# Fitting a nanobody to a helical Bacteroides protein

The surface this nanobody covers is mostly helical, with acidic side chains and lysines set among aromatic and other nonpolar groups. It belongs to a DUF6565 domain-containing protein from unclassified Bacteroides.

Target sequence: MFAVLVLCACNDSKETYLIDFNSFVEDVKTESPNYTEEDWNAANTKYDKFITIIDEQFSEQLTPEEKMNLSKQKGIYQALKLKNKAKQAKDSIENEIKQRVTETEDMQEGIE

Starting nanobody: EVQLLESGGGLVQPGGSLRLSCAASGRTFSTLVMAWFRQAPGKERELVSEILGNNITNYADSVKGRFTISRDNSKNTLYLQMNSLKPEDTAVYYCNAEILSTALPSDYWGQGTLVTVSS

Co-folded model of the target and the binder:
Amino acid sequence: MFAVLVLCACNDSKETYLIDFNSFVEDVKTESPNYTEEDWNAANTKYDKFITIIDEQFSEQLTPEEKMNLSKQKGIYQALKLKNKAKQAKDSIENEIKQRVTETEDMQEGIE
Amino acid sequence: EVQLLESGGGLVQPGGSLRLSCAASGRTFSTLVMAWFRQAPGKERELVSEILGNNITNYADSVKGRFTISRDNSKNTLYLQMNSLKPEDTAVYYCNAEILSTALPSDYWGQGTLVTVSS
Repeated sequence: MFAVLVLCACNDSKETYLIDFNSFVEDVKTESPNYTEEDWNAANTKYDKFITIIDEQFSEQLTPEEKMNLSKQKGIYQALKLKNKAKQAKDSIENEIKQRVTETEDMQEGIE
Repeated sequence: EVQLLESGGGLVQPGGSLRLSCAASGRTFSTLVMAWFRQAPGKERELVSEILGNNITNYADSVKGRFTISRDNSKNTLYLQMNSLKPEDTAVYYCNAEILSTALPSDYWGQGTLVTVSS
């Protein structure tokens, strides 16, 4: 008679995805200061796949509380991503300045 | 820890059918992608079919219309129904799961099951 309860347990995949998304974002928050560019590319790809699943399979089933938490976690992830882009841009500018200084020094030595 | 175990491989005549299973065990997890790969002797491993989440499916061109990927979350099992088998389908078939719950890396692989399609 209660074999139906096992089938209802299969519907927990929405809650499991939401819990695991929270864990993923927290892991990125903790570990991303040490990420390489390749690590960020992989993390961004994983993020996009997860958002695709939510949008196509669960968006109509989300409660207001789940929508709010999902928006918070998306915001945290995007902030981490923007922080990394700003760091990369700063590093690129510093390297360009160093290269131009080196090139100027090489020209002075060659003239002399 | 997550373990993937394939079964259902064997020897089959051309035109025949097999159903592969991949049982997941260990801790409860959400998957981003579950997939079947295959590796024929002397060739590189190639993607056969994938399922994103519960029902978003993709197939290699060589198997479209012949193979069907599905999953049963209540049994933590991934399936590959292989119909109209050809000798070129002979390979070791591997189950793969990309897991959401942790950061990089997140893939798990089974040990594989051999499918032989004899002419």

Numbering is sequential along each chain, not an antibody scheme. Every replacement is in the nanobody, whose three binding loops, CDR1 to CDR3, all meet the target. Each candidate is built from the best design so far and compared with it. All gains, losses and ties here are computed estimates, as are the structures, and nothing is measured.

1. L100R and A103E put charges into CDR3, where Leu100 rests against the target's Tyr17, Asp20 and Phe50, and Ala103 against its Asp27. The candidate comes out far behind in the prediction. No reliable pose emerges. Arginine may suit the aromatic patch poorly, and glutamate may be repelled by Asp27.

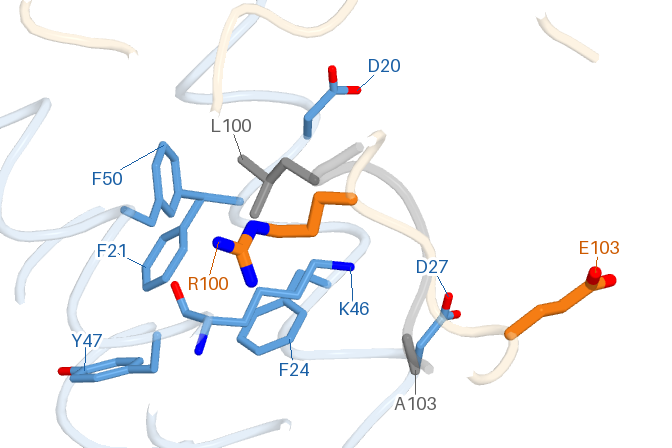
L100R and A103E overlaid on the earlier pose, with old side chains gray, new ones orange and target residues, including Asp20, Asp27 and Phe50, blue. These views use one predicted model apiece and draw its polar contacts as dashes; the text counts only contacts that most of the models share.

2. E98Y replaces the CDR3 glutamate that forms a salt bridge with target Lys49. The modelled interaction gets much weaker. The nanobody cannot be placed with confidence, probably because neutral tyrosine cannot supply the lysine's countercharge.

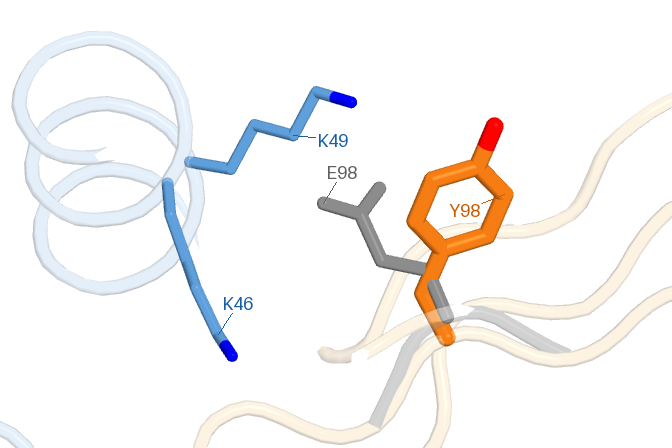
E98Y overlaid on the earlier pose, beside target Lys46 and Lys49.

3. In CDR1, T31I changes a threonine that has a backbone hydrogen bond with target Tyr17. This is expected to hurt. The new contacts are uncertain, but a larger, wholly nonpolar side chain may fit poorly here.

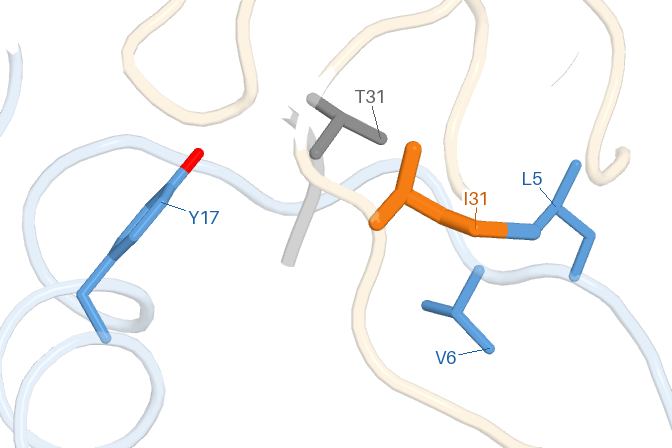
T31I with target Leu5, Val6 and Tyr17.

4. L32Q and L100I alter two leucines that both touch target Phe50, with Leu32 also lying against the target's Lys46 and Lys49. The prediction puts this pair far behind. It yields no dependable pose. Added polarity at 32 or different branching at 100 could disturb their packing.

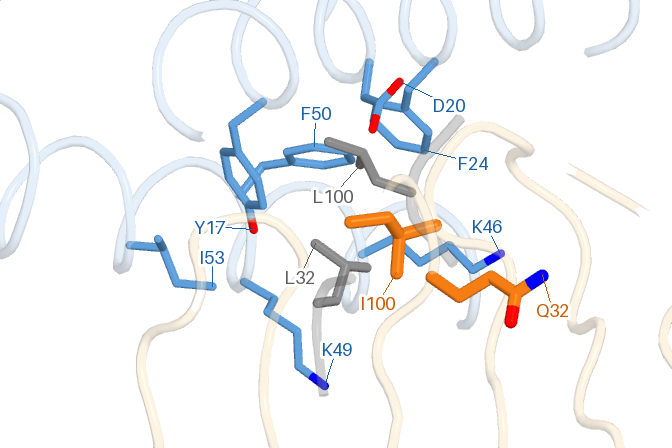
L32Q and L100I near target Tyr17, Lys46, Lys49 and Phe50.

5. T31G removes the side chain beside target Tyr17, while N55I replaces a CDR2 asparagine hydrogen-bonded to target Gln57. The modelled interaction holds about level. Gly31 only grazes Tyr17 and Asp20, and Ile55 leans on Gln57. Elsewhere, the nanobody's Leu32 loses some packing while its Ala103 reaches target Phe24, so gains may offset losses. Neither replacement is kept.

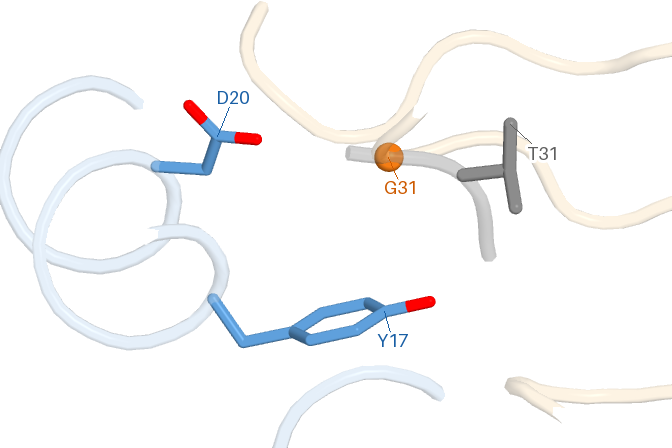
T31G beside target Tyr17 and Asp20.

6. T31F adds an aromatic ring and L100V shortens a leucine, both at positions touching target Tyr17. Together they are expected to hurt badly. With no trustworthy pose to inspect, crowding at 31 and lost reach at 100 are both plausible causes.

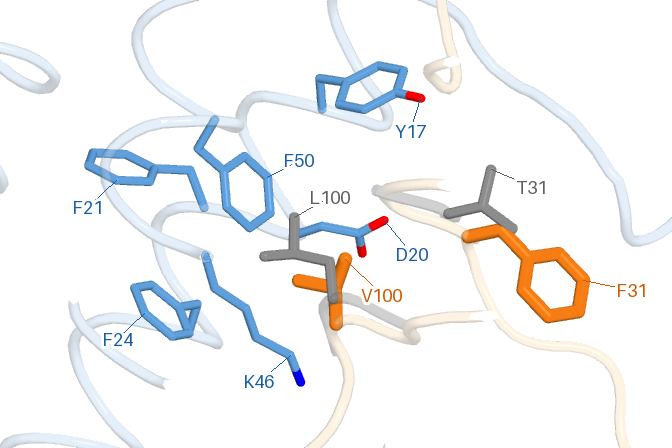
T31F and L100V near target Tyr17, Asp20, Phe24 and Phe50.

7. L104R puts arginine in place of the CDR3 leucine lying against target Asp39. The prediction is essentially a tie. Arg104 makes a backbone hydrogen bond with target Lys46, the pose shifts, and the nanobody's Leu32 loses its packing against Lys46 and Phe50. The interface seems to trade contacts without profit, and Leu104 stays.

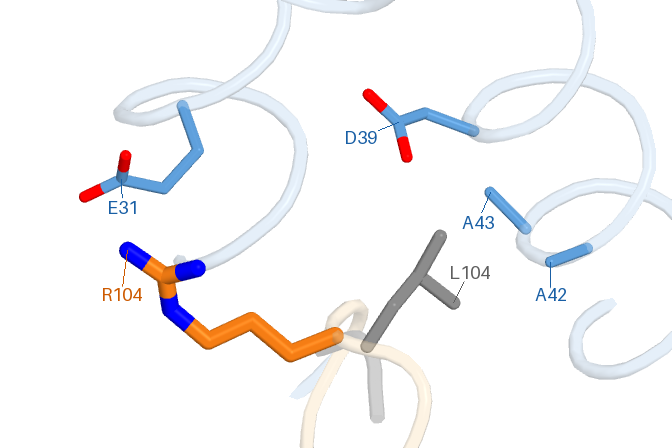
L104R with target Glu31, Asp39, Ala42 and Ala43.

8. S101N changes a serine resting on target Asp20, and S106D changes one with no consistent partner. Predicted binding hardly moves. Asn101 still meets Asp20, while Asp106 just brushes target Lys46, perhaps too loosely for its charge to matter. Two CDR1 hydrogen bonds disappear as CDR3 gains packing, and the starting design is retained.

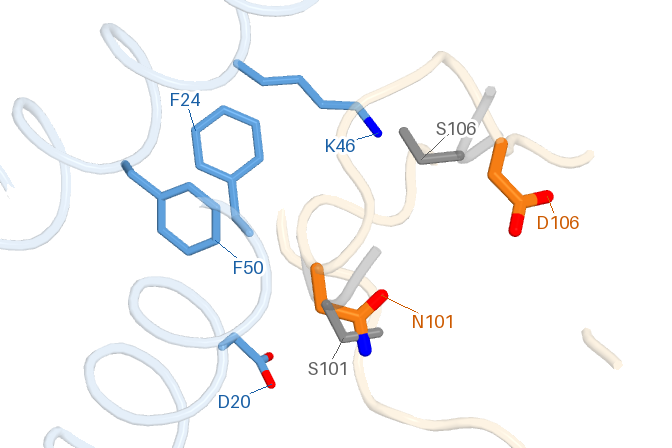
S101N and S106D near target Asp20, Phe24, Lys46 and Phe50.

9. L32A trims the leucine touching target Lys46, Lys49 and Phe50, and I99D puts an acid at a position with a backbone hydrogen bond to Lys46. The modelled interaction gets weaker. The pose is unresolved, though losing nonpolar bulk at either site could unsettle the loops.

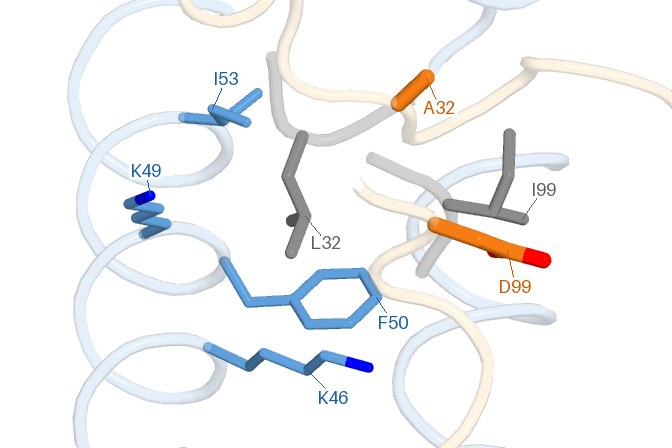
L32A and I99D with target Lys46, Lys49, Phe50 and Ile53.

10. I56A shrinks the CDR2 isoleucine against target Glu56, while S101Q lengthens the side chain against target Asp20. This candidate falls behind in the prediction. Its contacts cannot be assigned, so the cost could come from lost packing at 56, extra bulk at 101, or both.

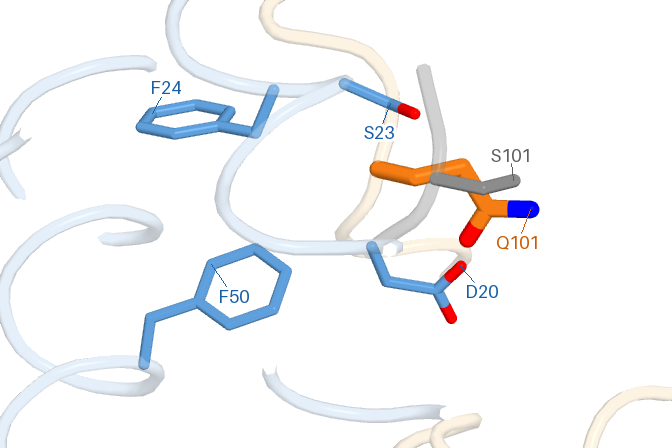
S101Q near target Asp20, Ser23, Phe24 and Phe50.

11. L100R now appears alone, replacing the leucine against target Tyr17, Asp20 and Phe50. It is expected to hurt severely. No convincing pose remains, so this replacement would be enough to sink the first candidate. The site appears to prefer leucine's shape and nonpolar surface to a positive charge, despite the nearby aspartate.

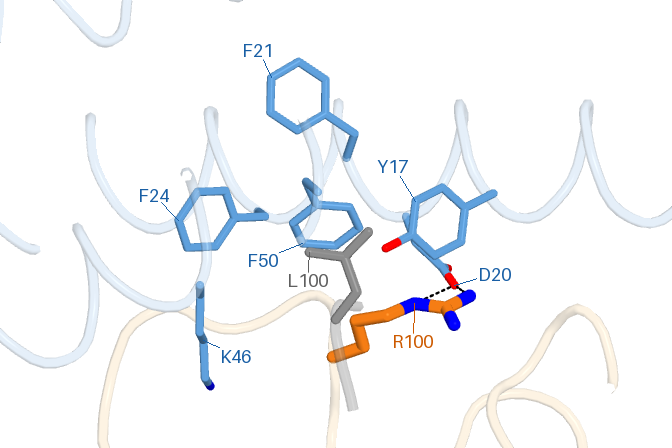
L100R among target Tyr17, Asp20, Phe21, Phe24 and Phe50.

12. A103P introduces proline where alanine touches target Asp27. The candidate comes out ahead in the prediction and becomes the best design so far. Pro103 keeps that contact and adds the target's Phe24 and Val28. Its ring probably covers more nonpolar surface while stiffening CDR3. The nanobody's Glu50 also gains a salt bridge to target Lys49, and its Glu98 and Leu100 settle against Lys46 and Lys49 respectively, although CDR1 gives up two hydrogen bonds.

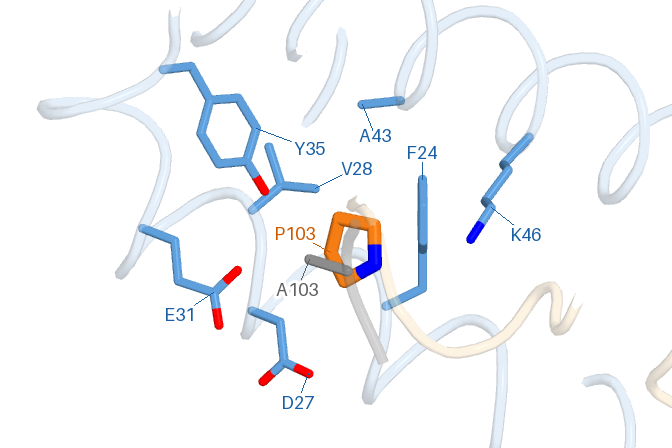
A103P with target residues including Phe24, Asp27 and Val28.

13. With Pro103 carried forward, N54T changes a CDR2 residue that has a backbone hydrogen bond to target Gln57, and S101D changes the serine against target Asp20. The modelled interaction weakens sharply. There is no secure pose. Repulsion between the two aspartates is a reasonable suspect, but Thr54 may contribute.

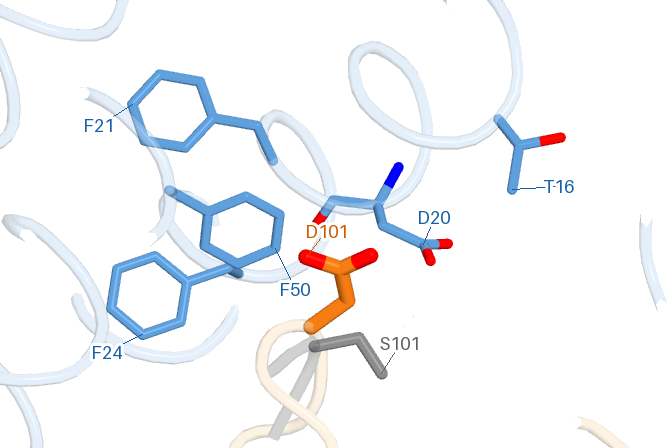
S101D overlaid on the earlier pose, near target Thr16, Asp20 and Phe24.

14. V33W swaps a CDR1 valine, now only skimming target Lys49, for tryptophan. The result lands far behind in the prediction. Placement becomes unreliable, possibly because the large ring crowds the lysine and its two salt bridges.

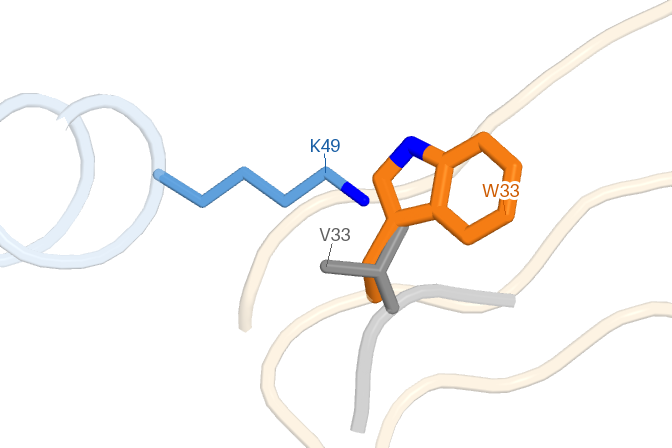
V33W beside target Lys49.

15. E50T replaces the CDR2 glutamate paired with target Lys49, and I99V shortens the isoleucine with a backbone hydrogen bond to target Lys46. The pair is expected to hurt greatly. No firm pose is found. Since valine offers the same backbone groups, the missing charge seems the likelier cause, though neither change is tested alone.

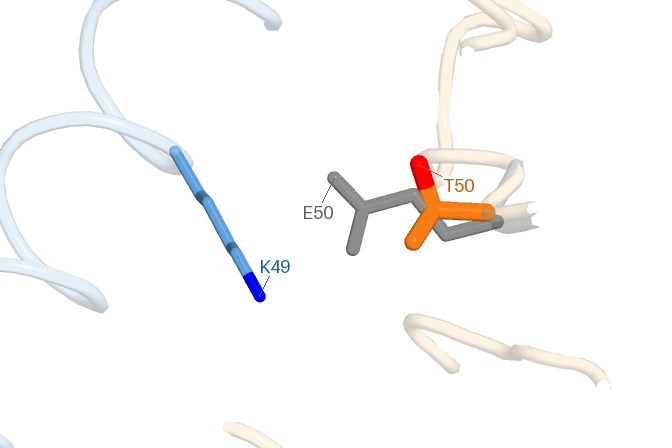
E50T overlaid on the earlier pose, beside target Lys49.

16. L100Y replaces the leucine now nestled against target Lys46, Lys49 and Phe50, and S101D again puts an acid by target Asp20. Predicted binding gets far weaker. The geometry is uncertain, but tyrosine could be too bulky, and like charges could repel.

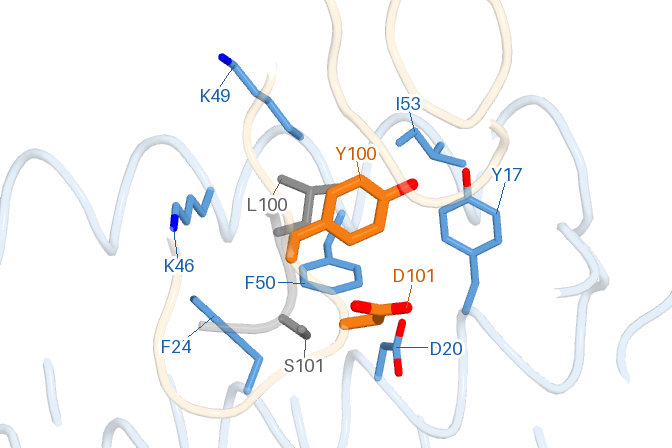
L100Y and S101D overlaid on the earlier pose, near target Asp20, Lys46, Lys49 and Phe50.

17. S30A alters a CDR1 serine that no longer has a stable target contact, while L100Q puts a polar amide in place of the leucine against target Phe50 and both lysines. This candidate trails by a wide margin in the prediction. It lacks a credible pose. Losing leucine's packing is the more natural explanation, although Ala30 cannot be cleared.

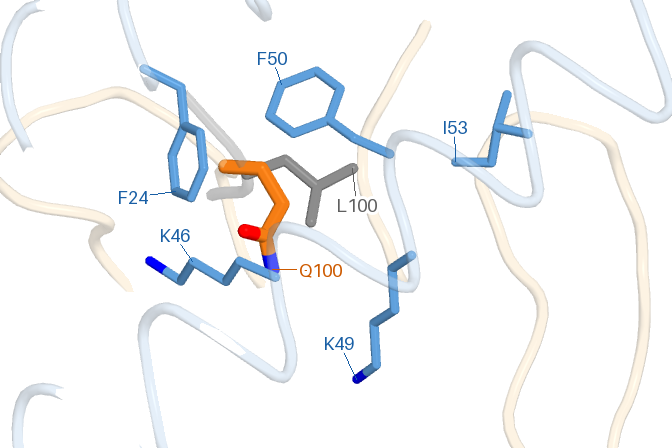
L100Q overlaid on the earlier pose, near target Phe24, Lys46, Lys49 and Phe50.

18. N54E adds a charge at the position with a backbone hydrogen bond to target Gln57, and S101A removes the hydroxyl beside target Asp20. The modelled interaction gets stronger, and both replacements are kept. Glu54 and Ala101 preserve those same contacts. The nanobody's Thr31 gains packing against target Thr16, while its Leu52 loses target Thr52 and its Thr102 loses a hydrogen bond to Lys46. These shifts do not clearly explain the gain or show which replacement supplies it.

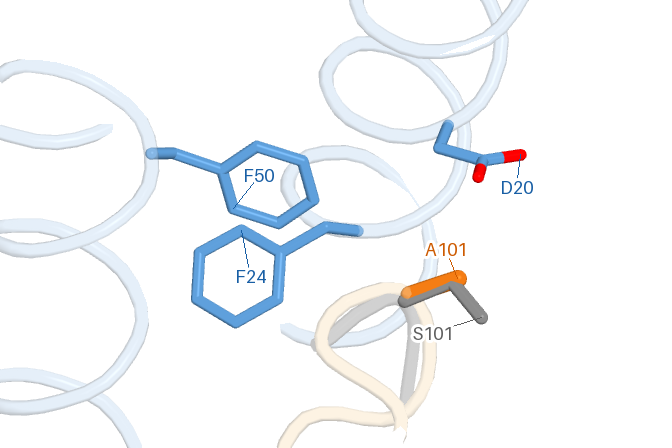
S101A near target Asp20, Phe24 and Phe50.

The best design overall carries N54E, S101A and A103P. It comes out far ahead of the start in the prediction, with moderate confidence in its modelled interface.

Final nanobody: EVQLLESGGGLVQPGGSLRLSCAASGRTFSTLVMAWFRQAPGKERELVSEILGENITNYADSVKGRFTISRDNSKNTLYLQMNSLKPEDTAVYYCNAEILATPLPSDYWGQGTLVTVSS

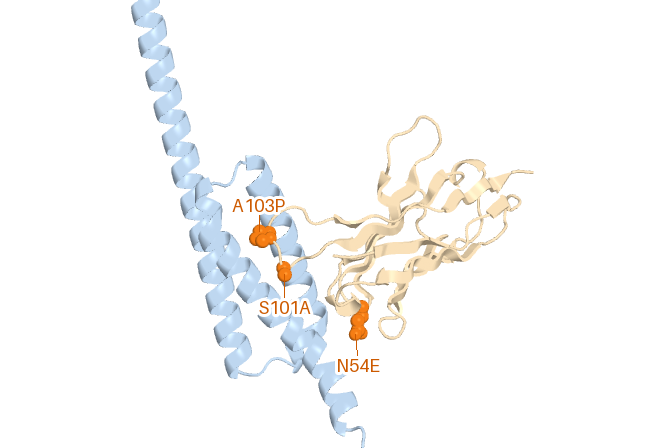
The whole final complex, with the target pale blue, the nanobody pale orange and the side chains that differ from the start as orange spheres.

Against this target, the predictions favor a binder organized around two lysines and the nonpolar surface beside them. Glutamates at nanobody positions 50 and 98 pair with target Lys49, while CDR3 residues 99, 102 and 104 make backbone hydrogen bonds with target Lys46. Leucine is preferred at 100, against target Phe50, and proline at 103, against target Phe24, Asp27 and Val28. In CDR2, nonpolar Leu52 and Ile56 cover target Ile53. Glutamate at 54 and a small alanine at 101 are favored as a pair.

The predictions argue against giving up either acid at target Lys49, or placing tryptophan at nanobody position 33 or a larger nonpolar residue at 31. Every candidate that replaces Leu100 falls far behind, though only arginine is tested alone. Aspartate at 101, next to the target's own Asp20, also looks best avoided, with the caveat that it only ever appears alongside another replacement.